Student: What stands out at this site on bacterial 50S ribosomal protein L29?

Tutor: A threonine on a target helix, whose side chain and backbone both hydrogen-bond to the starting nanobody. All structures and outcomes here come from a prediction model, so real binding may differ.

Student: These are the sequences, numbered sequentially rather than by an antibody scheme.

Target: MTMKLRKNDLLEIKKGGLTAIVAKLTQLQVERAKLAGLKMKNELKNLREPKVIRRAIAQLQTLISQVKEIK

Starting nanobody: QVQLQESGGGLVQAGSSLRLACAATGSSSGSSNMGWYRQAPGKQRGMVAIITYNGNTIYADSVKGRFTISRDNAKNTVYLQMNSLKPEDTATYYCHAFSLPSGGGGVRGDNYWGQGTQVTVSS

Folding the sequences together gives this model.
């Protein structure tokens, strides 16, 4: 399971419109909360995962702004 | 494979209410992210309201306070309650469902649209 969003990933999610973008954002925020819980229990194996997911969330928030402006 | 069936459209006077329903049928009844979109003649299809798999909602500014999206997971049905209808709400309303793969690893998902239901609001 990878949380990193590459250029092609953003293009694919954009094809699903706002429904898809919001869906992925919601999924990532649930995953972010899960990682925070693992970190508090000292069970987080990859300490870079929170940074990766934070960036992915920011990328999707930018996509929402772009879609709203074009419309 | 999922099919979406909209219902509840019609011709009403301004100020009236309507409730649209979108029933999901098919081989899968898993949680989906669902939304209502609308398209008037000569305009692009635009988002009206979205409800995510975990119940978060988003509304277009033009319908906030008048429209409410809700879900009945037992019936696999999403509703759009439309109050204080205006002539500018006249459009074909489409149900949209998008399901991400389990496990959260991918961005490709199943993308379903309904056939549309007409809402016409006269002055």
């Amino acid at each position: 399971m990878t949380m990193k969003l590459r250029k092609n990933d953003l293009l694919e999610i954009k094809k699903g419109g706002l429904t898809a973008i919001v869906a992925k954002l919601t999924q990532l925020q649930v995953e972010r909360a899960k990682l925070a819980g693992l970190k508090m229990k000292n069970e987080l194996k990859n300490l870079r995962e929170p940074k990766v997911i934070r960036r992915a969330i920011a990328q999707l928030q930018t996509l929402i702004s772009q879609v709203k402006e074009i419309k | 494979q999922v099919q979406l069936q909209e219902s509840g459209g019609g011709l009403v006077q301004a100020g009236s209410s309507l409730r649209l329903a979108c029933a999901a049928t098919g081989s899968s009844s898993g949680s989906s992210n669902m939304g209502w979109y609308r398209q008037a003649p000569g305009k692009q299809r635009g988002m009206v309201a979205i409800i995510t798999y975990n119940g978060n909602t988003i509304y277009a500014d033009s319908v906030k306070g008048r429209f409410t999206i809700s879900r009945d997971n037992a019936k696999n049905t999403v509703y759009l309650q439309m109050n204080s209808l205006k002539p500018e709400d006249t459009a074909t309303y489409y149900c949209h469902a998008f399901s991400l793969p389990s496990g959260g690893g991918g961005v490709r998902g199943d993308n379903y649209w309904g056939q549309g239901t007409q809402v016409t609001v006269s002055s």

What does replacing the binder's R108 in CDR3, R108Q, do to predicted affinity?

Tutor: It falls sharply. R108 only grazes target E12, yet the variant has no reliable pose. Losing a positive charge near that glutamate may matter. The starting design remains the current lead.

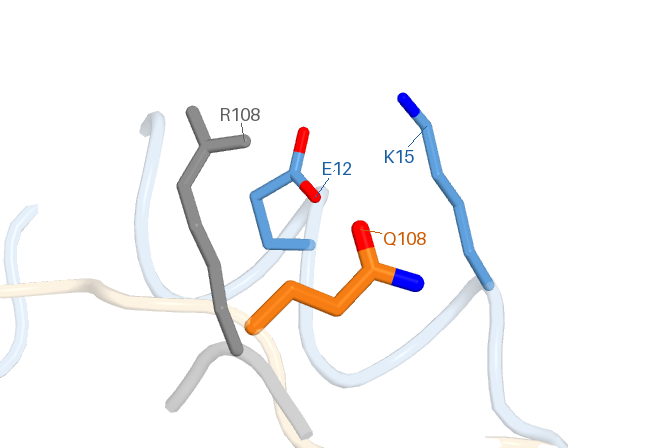
R108Q, overlaid on the earlier pose near target E12 and K15, with the old side chain gray, the new orange and target residues blue. Here and below, any dashes link polar atoms that lie close in one sampled model; the text goes by what most predictions agree on, which may be fewer bonds.

Student: True or false: Y53S, in CDR2, weakens predicted binding.

Tutor: False; it is roughly equal. Tyrosine rests against target T26 while serine hardly reaches it, so that contact seems to contribute little. The lead stays.

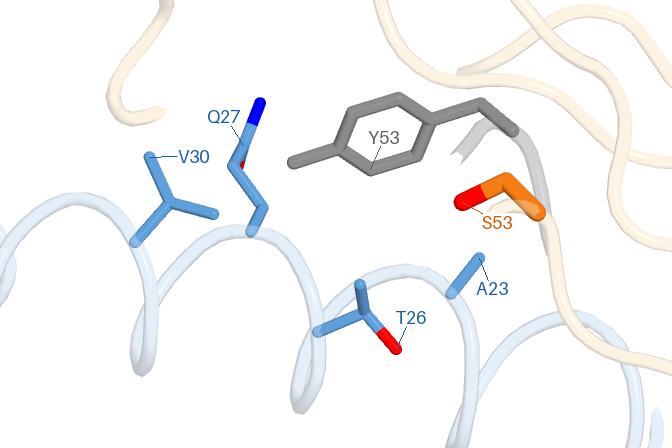
Y53S beside target A23, T26, Q27 and V30.

Student: How does a variant with Y53D, F98L and G104S compare?

Tutor: It is predicted to bind far more weakly, and is dropped. In the lead, Y53 touches target T26, F98 covers I13 and A20, and G104's backbone hydrogen-bonds to K24. The variant cannot be placed reliably, and no single replacement can be blamed.

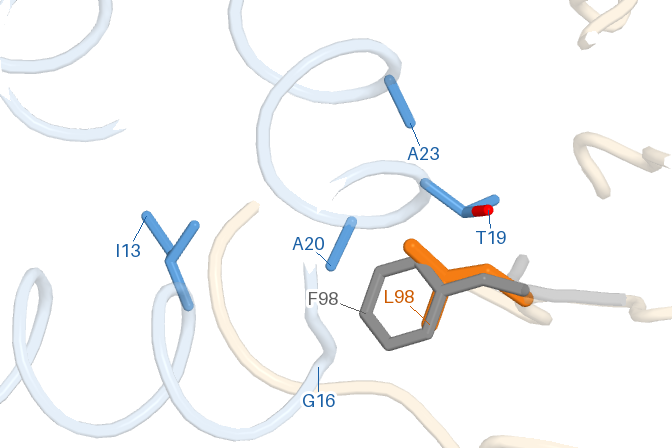
F98L near target I13, T19, A20 and A23.

Student: Are Y53F, F98Y and G103L together favourable?

Tutor: Strongly favourable in the model, and they become the current lead. F53 adds target Q27 to its T26 contact, and Y98 trades I13 for T19 while keeping A20. Where glycine only brushed target M1, L103 lies against M3, Q27 and E31. Leucine plausibly buries their nonpolar portions, though the credit is shared.

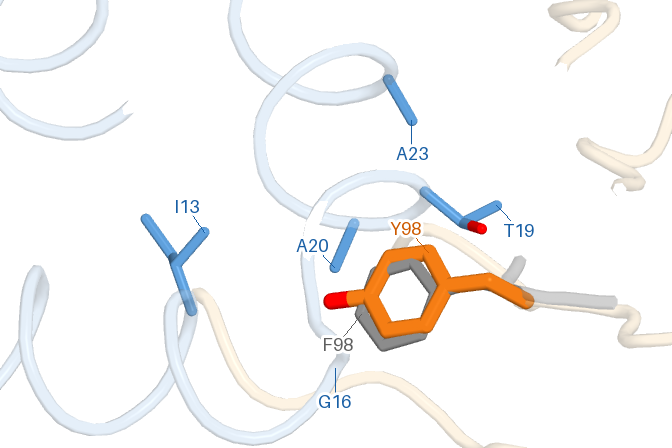
F98Y near target I13, T19, A20 and A23.

Student: How does predicted affinity respond to N33A in CDR1, with Y98N and N111S?

Tutor: It drops steeply, so the lead stays. A33 still meets target A23, and N98 keeps T19 and A20 and adds A23. S111 loses light contact with target K15 and G16, while binder F53 leaves Q27 and I58 leaves V22. Smaller side chains may fill the interface less well, despite gains elsewhere.

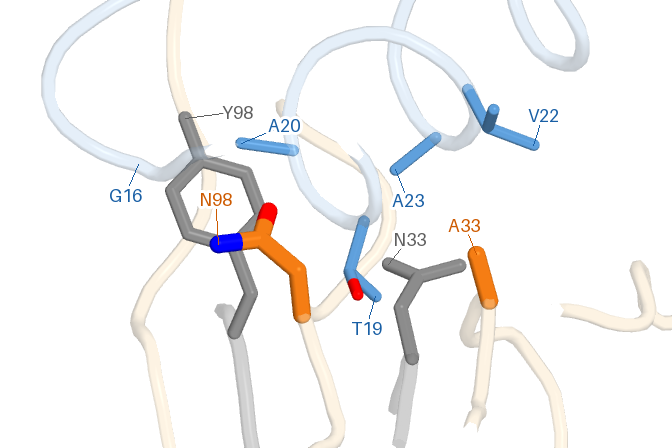
Y98N and N33A near target T19, A20, V22 and A23.

Student: True or false: F53L with Y98L is expected to bind less tightly.

Tutor: True, much less, with no dependable pose, so it is discarded. The rings covered target T26 and Q27, and T19 and A20. Since serine was tolerated at 53, I suspect the lost ring at 98, but this step cannot separate them.

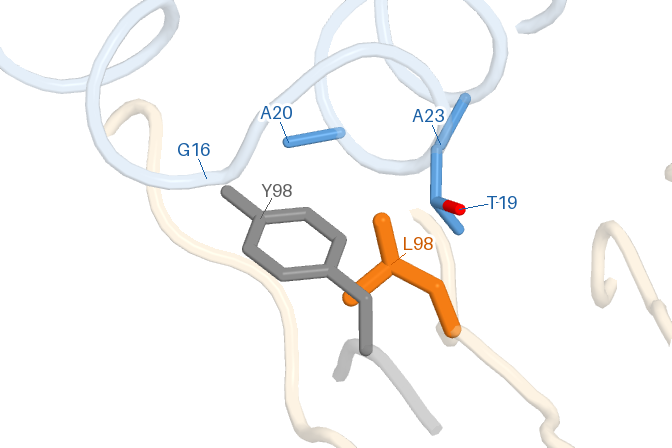
Y98L near target G16, T19, A20 and A23.

Student: How does L100T, in CDR3, compare with the current lead?

Tutor: Its modelled binding is weaker, so leucine stays. L100 spans target A23, K24 and Q27, whereas threonine only skims A23 and Q27, and binder L103 loses M3. The shorter, more polar side chain probably covers too little of the helix.

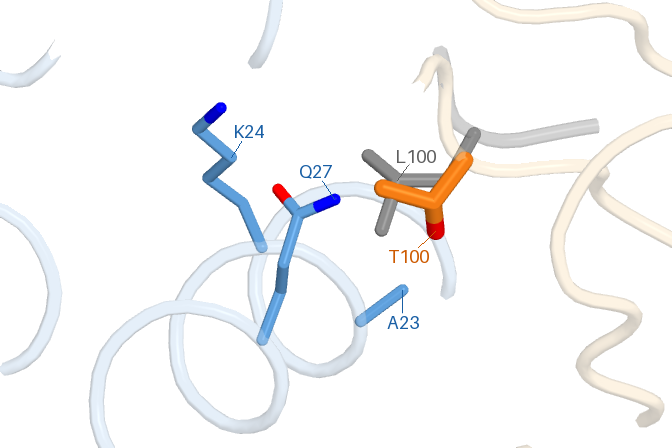
L100T facing target A23, K24 and Q27.

Student: Is the combination F53Y, N56G and L103G favourable or unfavourable?

Tutor: Very unfavourable by prediction, and not kept. F53 touched target T26 and Q27, N56 grazed T26, and L103 reached M3, Q27 and E31. No trustworthy pose remains; removing leucine's broad contact is one plausible cause.

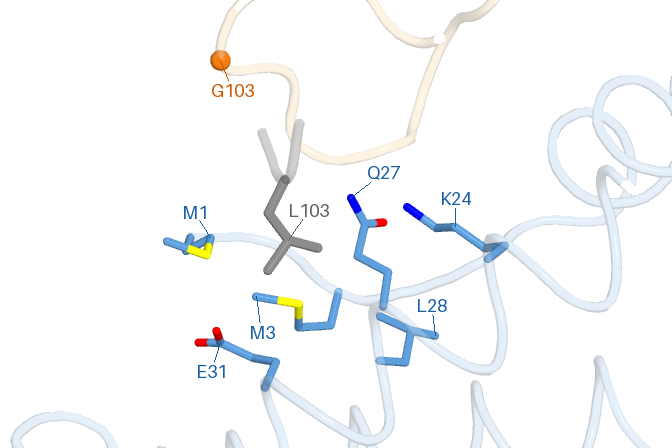
L103G, overlaid on the earlier pose near target M3, Q27, L28 and E31.

Student: What happens to predicted affinity with T52I, N56Y and L100R?

Tutor: It falls a long way, leaving the lead unchanged. I52 extends from target V22 to A23 and T26, and Y56 moves from the edge of T26 onto V22. But R100, though hydrogen-bonded to target Q27, gives up leucine's packing and brings positive charge near K24, which may repel it. Binder P101 also loses its backbone hydrogen bond to Q27.

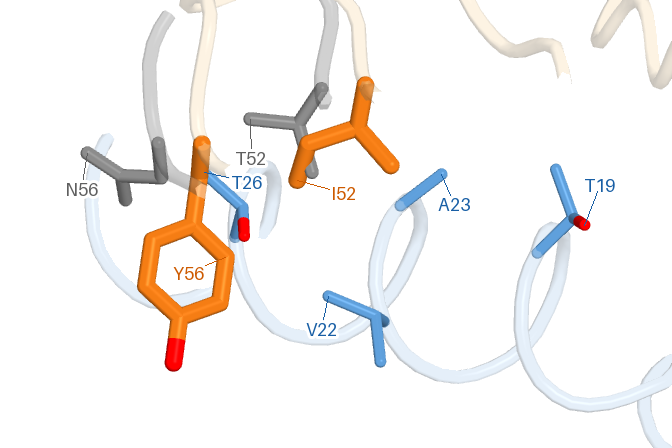
T52I and N56Y near target T19, V22, A23 and T26.

Student: True or false: T52V alone lowers predicted affinity.

Tutor: False; it raises it, giving a new current lead. Threonine met target V22, while valine also meets A23 and T26. Swapping a hydroxyl for a methyl probably suits this largely nonpolar patch. Isoleucine reached the same residues, so its companions may explain the previous step.

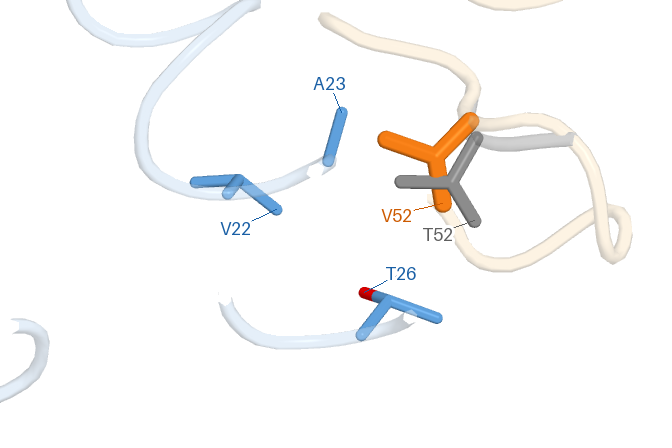
T52V facing target V22, A23 and T26.

Student: How does M34N with G105T compare?

Tutor: It is predicted to bind more tightly, and both are carried forward. Binder position 34 only grazes target T19 before and after, and 105 has no lasting contact either way. The contacts do not explain the gain.

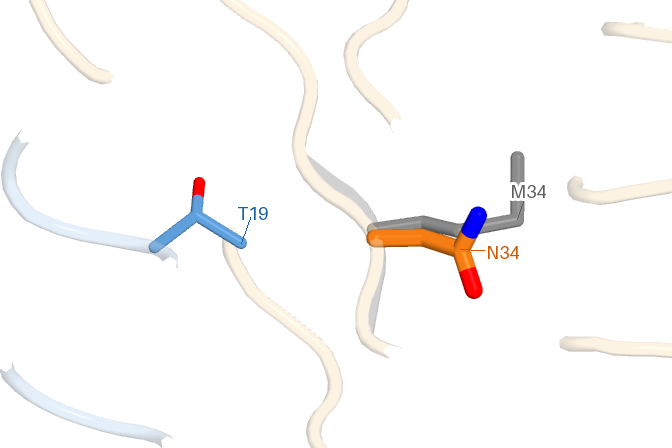
M34N near target T19.

Student: Are H96N and S102P, both in CDR3, favourable?

Tutor: They look neutral in the model, so the lead stays. N96 keeps histidine's hydrogen bond to target T19 without its packing, and P102 skims Q27 as serine did. New contacts, including binder Y98 against T19, may compensate.

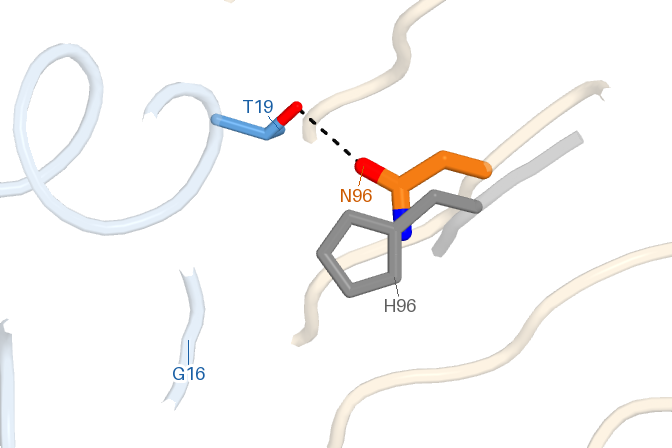
H96N near target G16 and T19.

Student: What is the predicted change in affinity with F53Y, H96N and N111S?

Tutor: It holds steady, and none is adopted. Y53 keeps target T26 but loses Q27. N96 retains its T19 contacts and adds a hydrogen bond to G16's backbone, while S111 stays peripheral. Gains and losses may cancel.

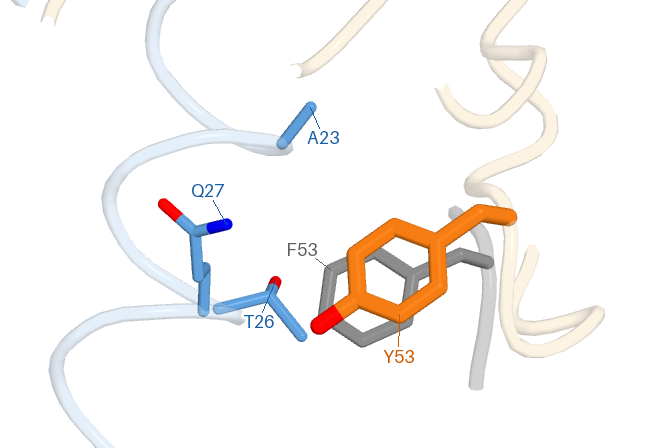
F53Y beside target A23, T26 and Q27.

Student: True or false: N33D, F53Y and L103G together weaken modelled binding.

Tutor: True, greatly, so they are dropped. D33 still meets target A23 and Y53 keeps only Q27. G103 loses all of leucine's contacts, and binder L100 comes away from A23, K24 and Q27. L103 may help seat the loop, though the new charge at 33 could also hurt.

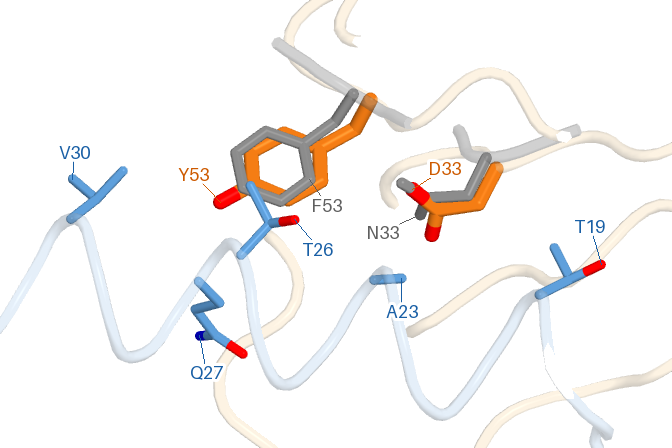
F53Y and N33D near target A23, T26 and Q27.

Student: How does the variant with F53V, I58T and L103T compare?

Tutor: It is expected to bind much more weakly, and the lead stays. None of the new residues holds a contact where the old ones covered target T26, Q27, V22, M3 and E31. Binder V52 also loses A23 and T26. Together, these smaller side chains probably remove too much hydrophobic surface.

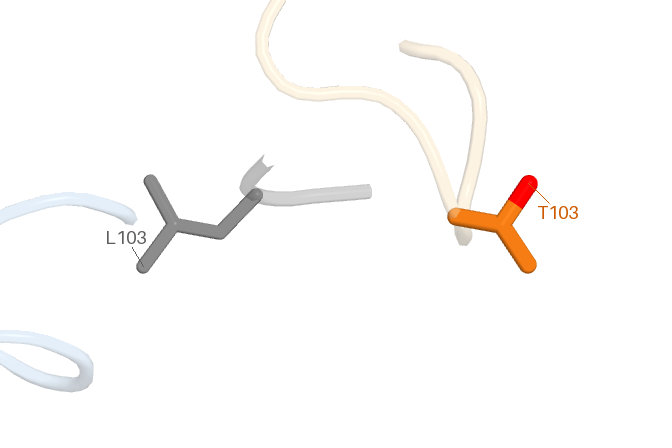
L103T, with the old binder overlaid on the new pose and no target residue near enough to draw.

Student: Is N111S favourable on its own?

Tutor: It is predicted to be neutral, and is not kept. Asparagine brushes target K15 and G16, and serine only G16, as expected for an edge position. That makes it an unlikely cause of the earlier loss alongside N33A and Y98N.

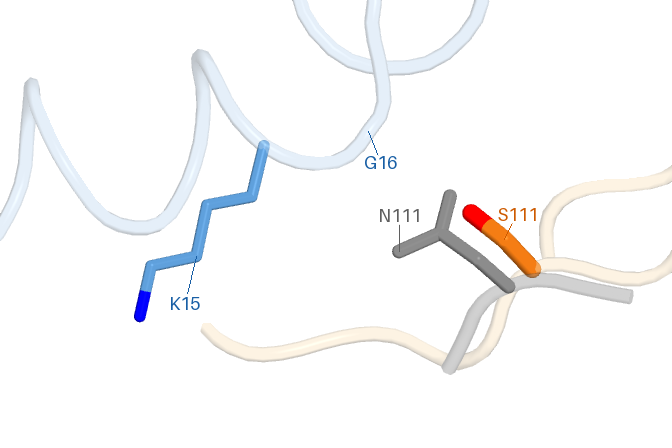
N111S near target K15 and G16.

Student: What do N33P, F53Y and Y98F do to predicted affinity?

Tutor: It plunges, and no credible pose emerges. In the lead, N33 meets target A23, F53 meets T26 and Q27, and Y98 meets A20. The starting design had a pose with both Y53 and F98, so I suspect proline distorts CDR1, though it is not tested alone.

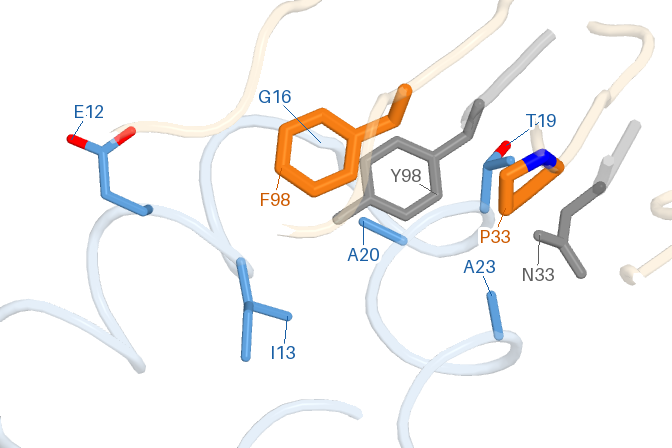
Y98F and N33P near target I13, T19, A20 and A23.

Student: Which design is best overall?

Tutor: The lead reached with M34N and G105T, which also carries T52V, Y53F, F98Y and G103L. It is predicted to bind far better than the start, with a confidently modelled interface.

Final nanobody: QVQLQESGGGLVQAGSSLRLACAATGSSSGSSNNGWYRQAPGKQRGMVAIIVFNGNTIYADSVKGRFTISRDNAKNTVYLQMNSLKPEDTATYYCHAYSLPSLGTGVRGDNYWGQGTQVTVSS

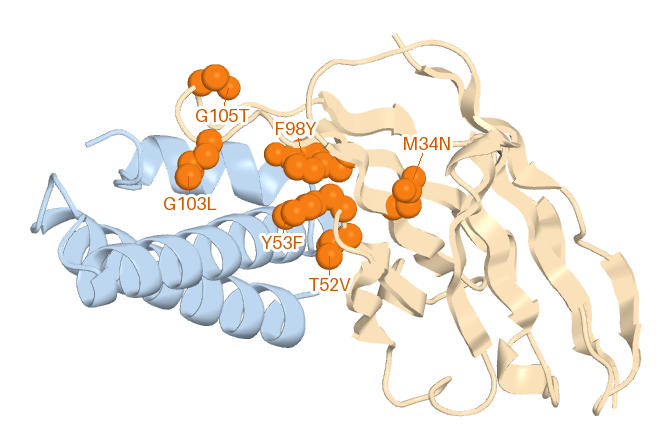
The final complex, with the target pale blue, the binder pale orange and side chains that differ from the start as orange spheres.

Student: So what does this target want from a binder?

Tutor: The predictions favor hydrophobic cover along the helix from target L18 to E31. Binder M47, I50 and I58 cover L18 and V22, valine suits 52, and leucines at 100 and 103 span A23, K24, Q27, E31 and M3. An aromatic ring at 98, over A20, also appears preferred.

They favor polar anchors too: binder Y37 and histidine or asparagine at 96 hydrogen-bond to target T19, and R108 forms a salt bridge with E12 in the final model, beside V107 on D9 and I13. Binder positions 53, 102 and 111 look more forgiving.

Avoid removing the charge at 108 or putting threonine at 100. With less certainty, because these came in combinations, avoid positive charge near target K24, shrinking binder 98 or 103, and proline or aspartate at 33.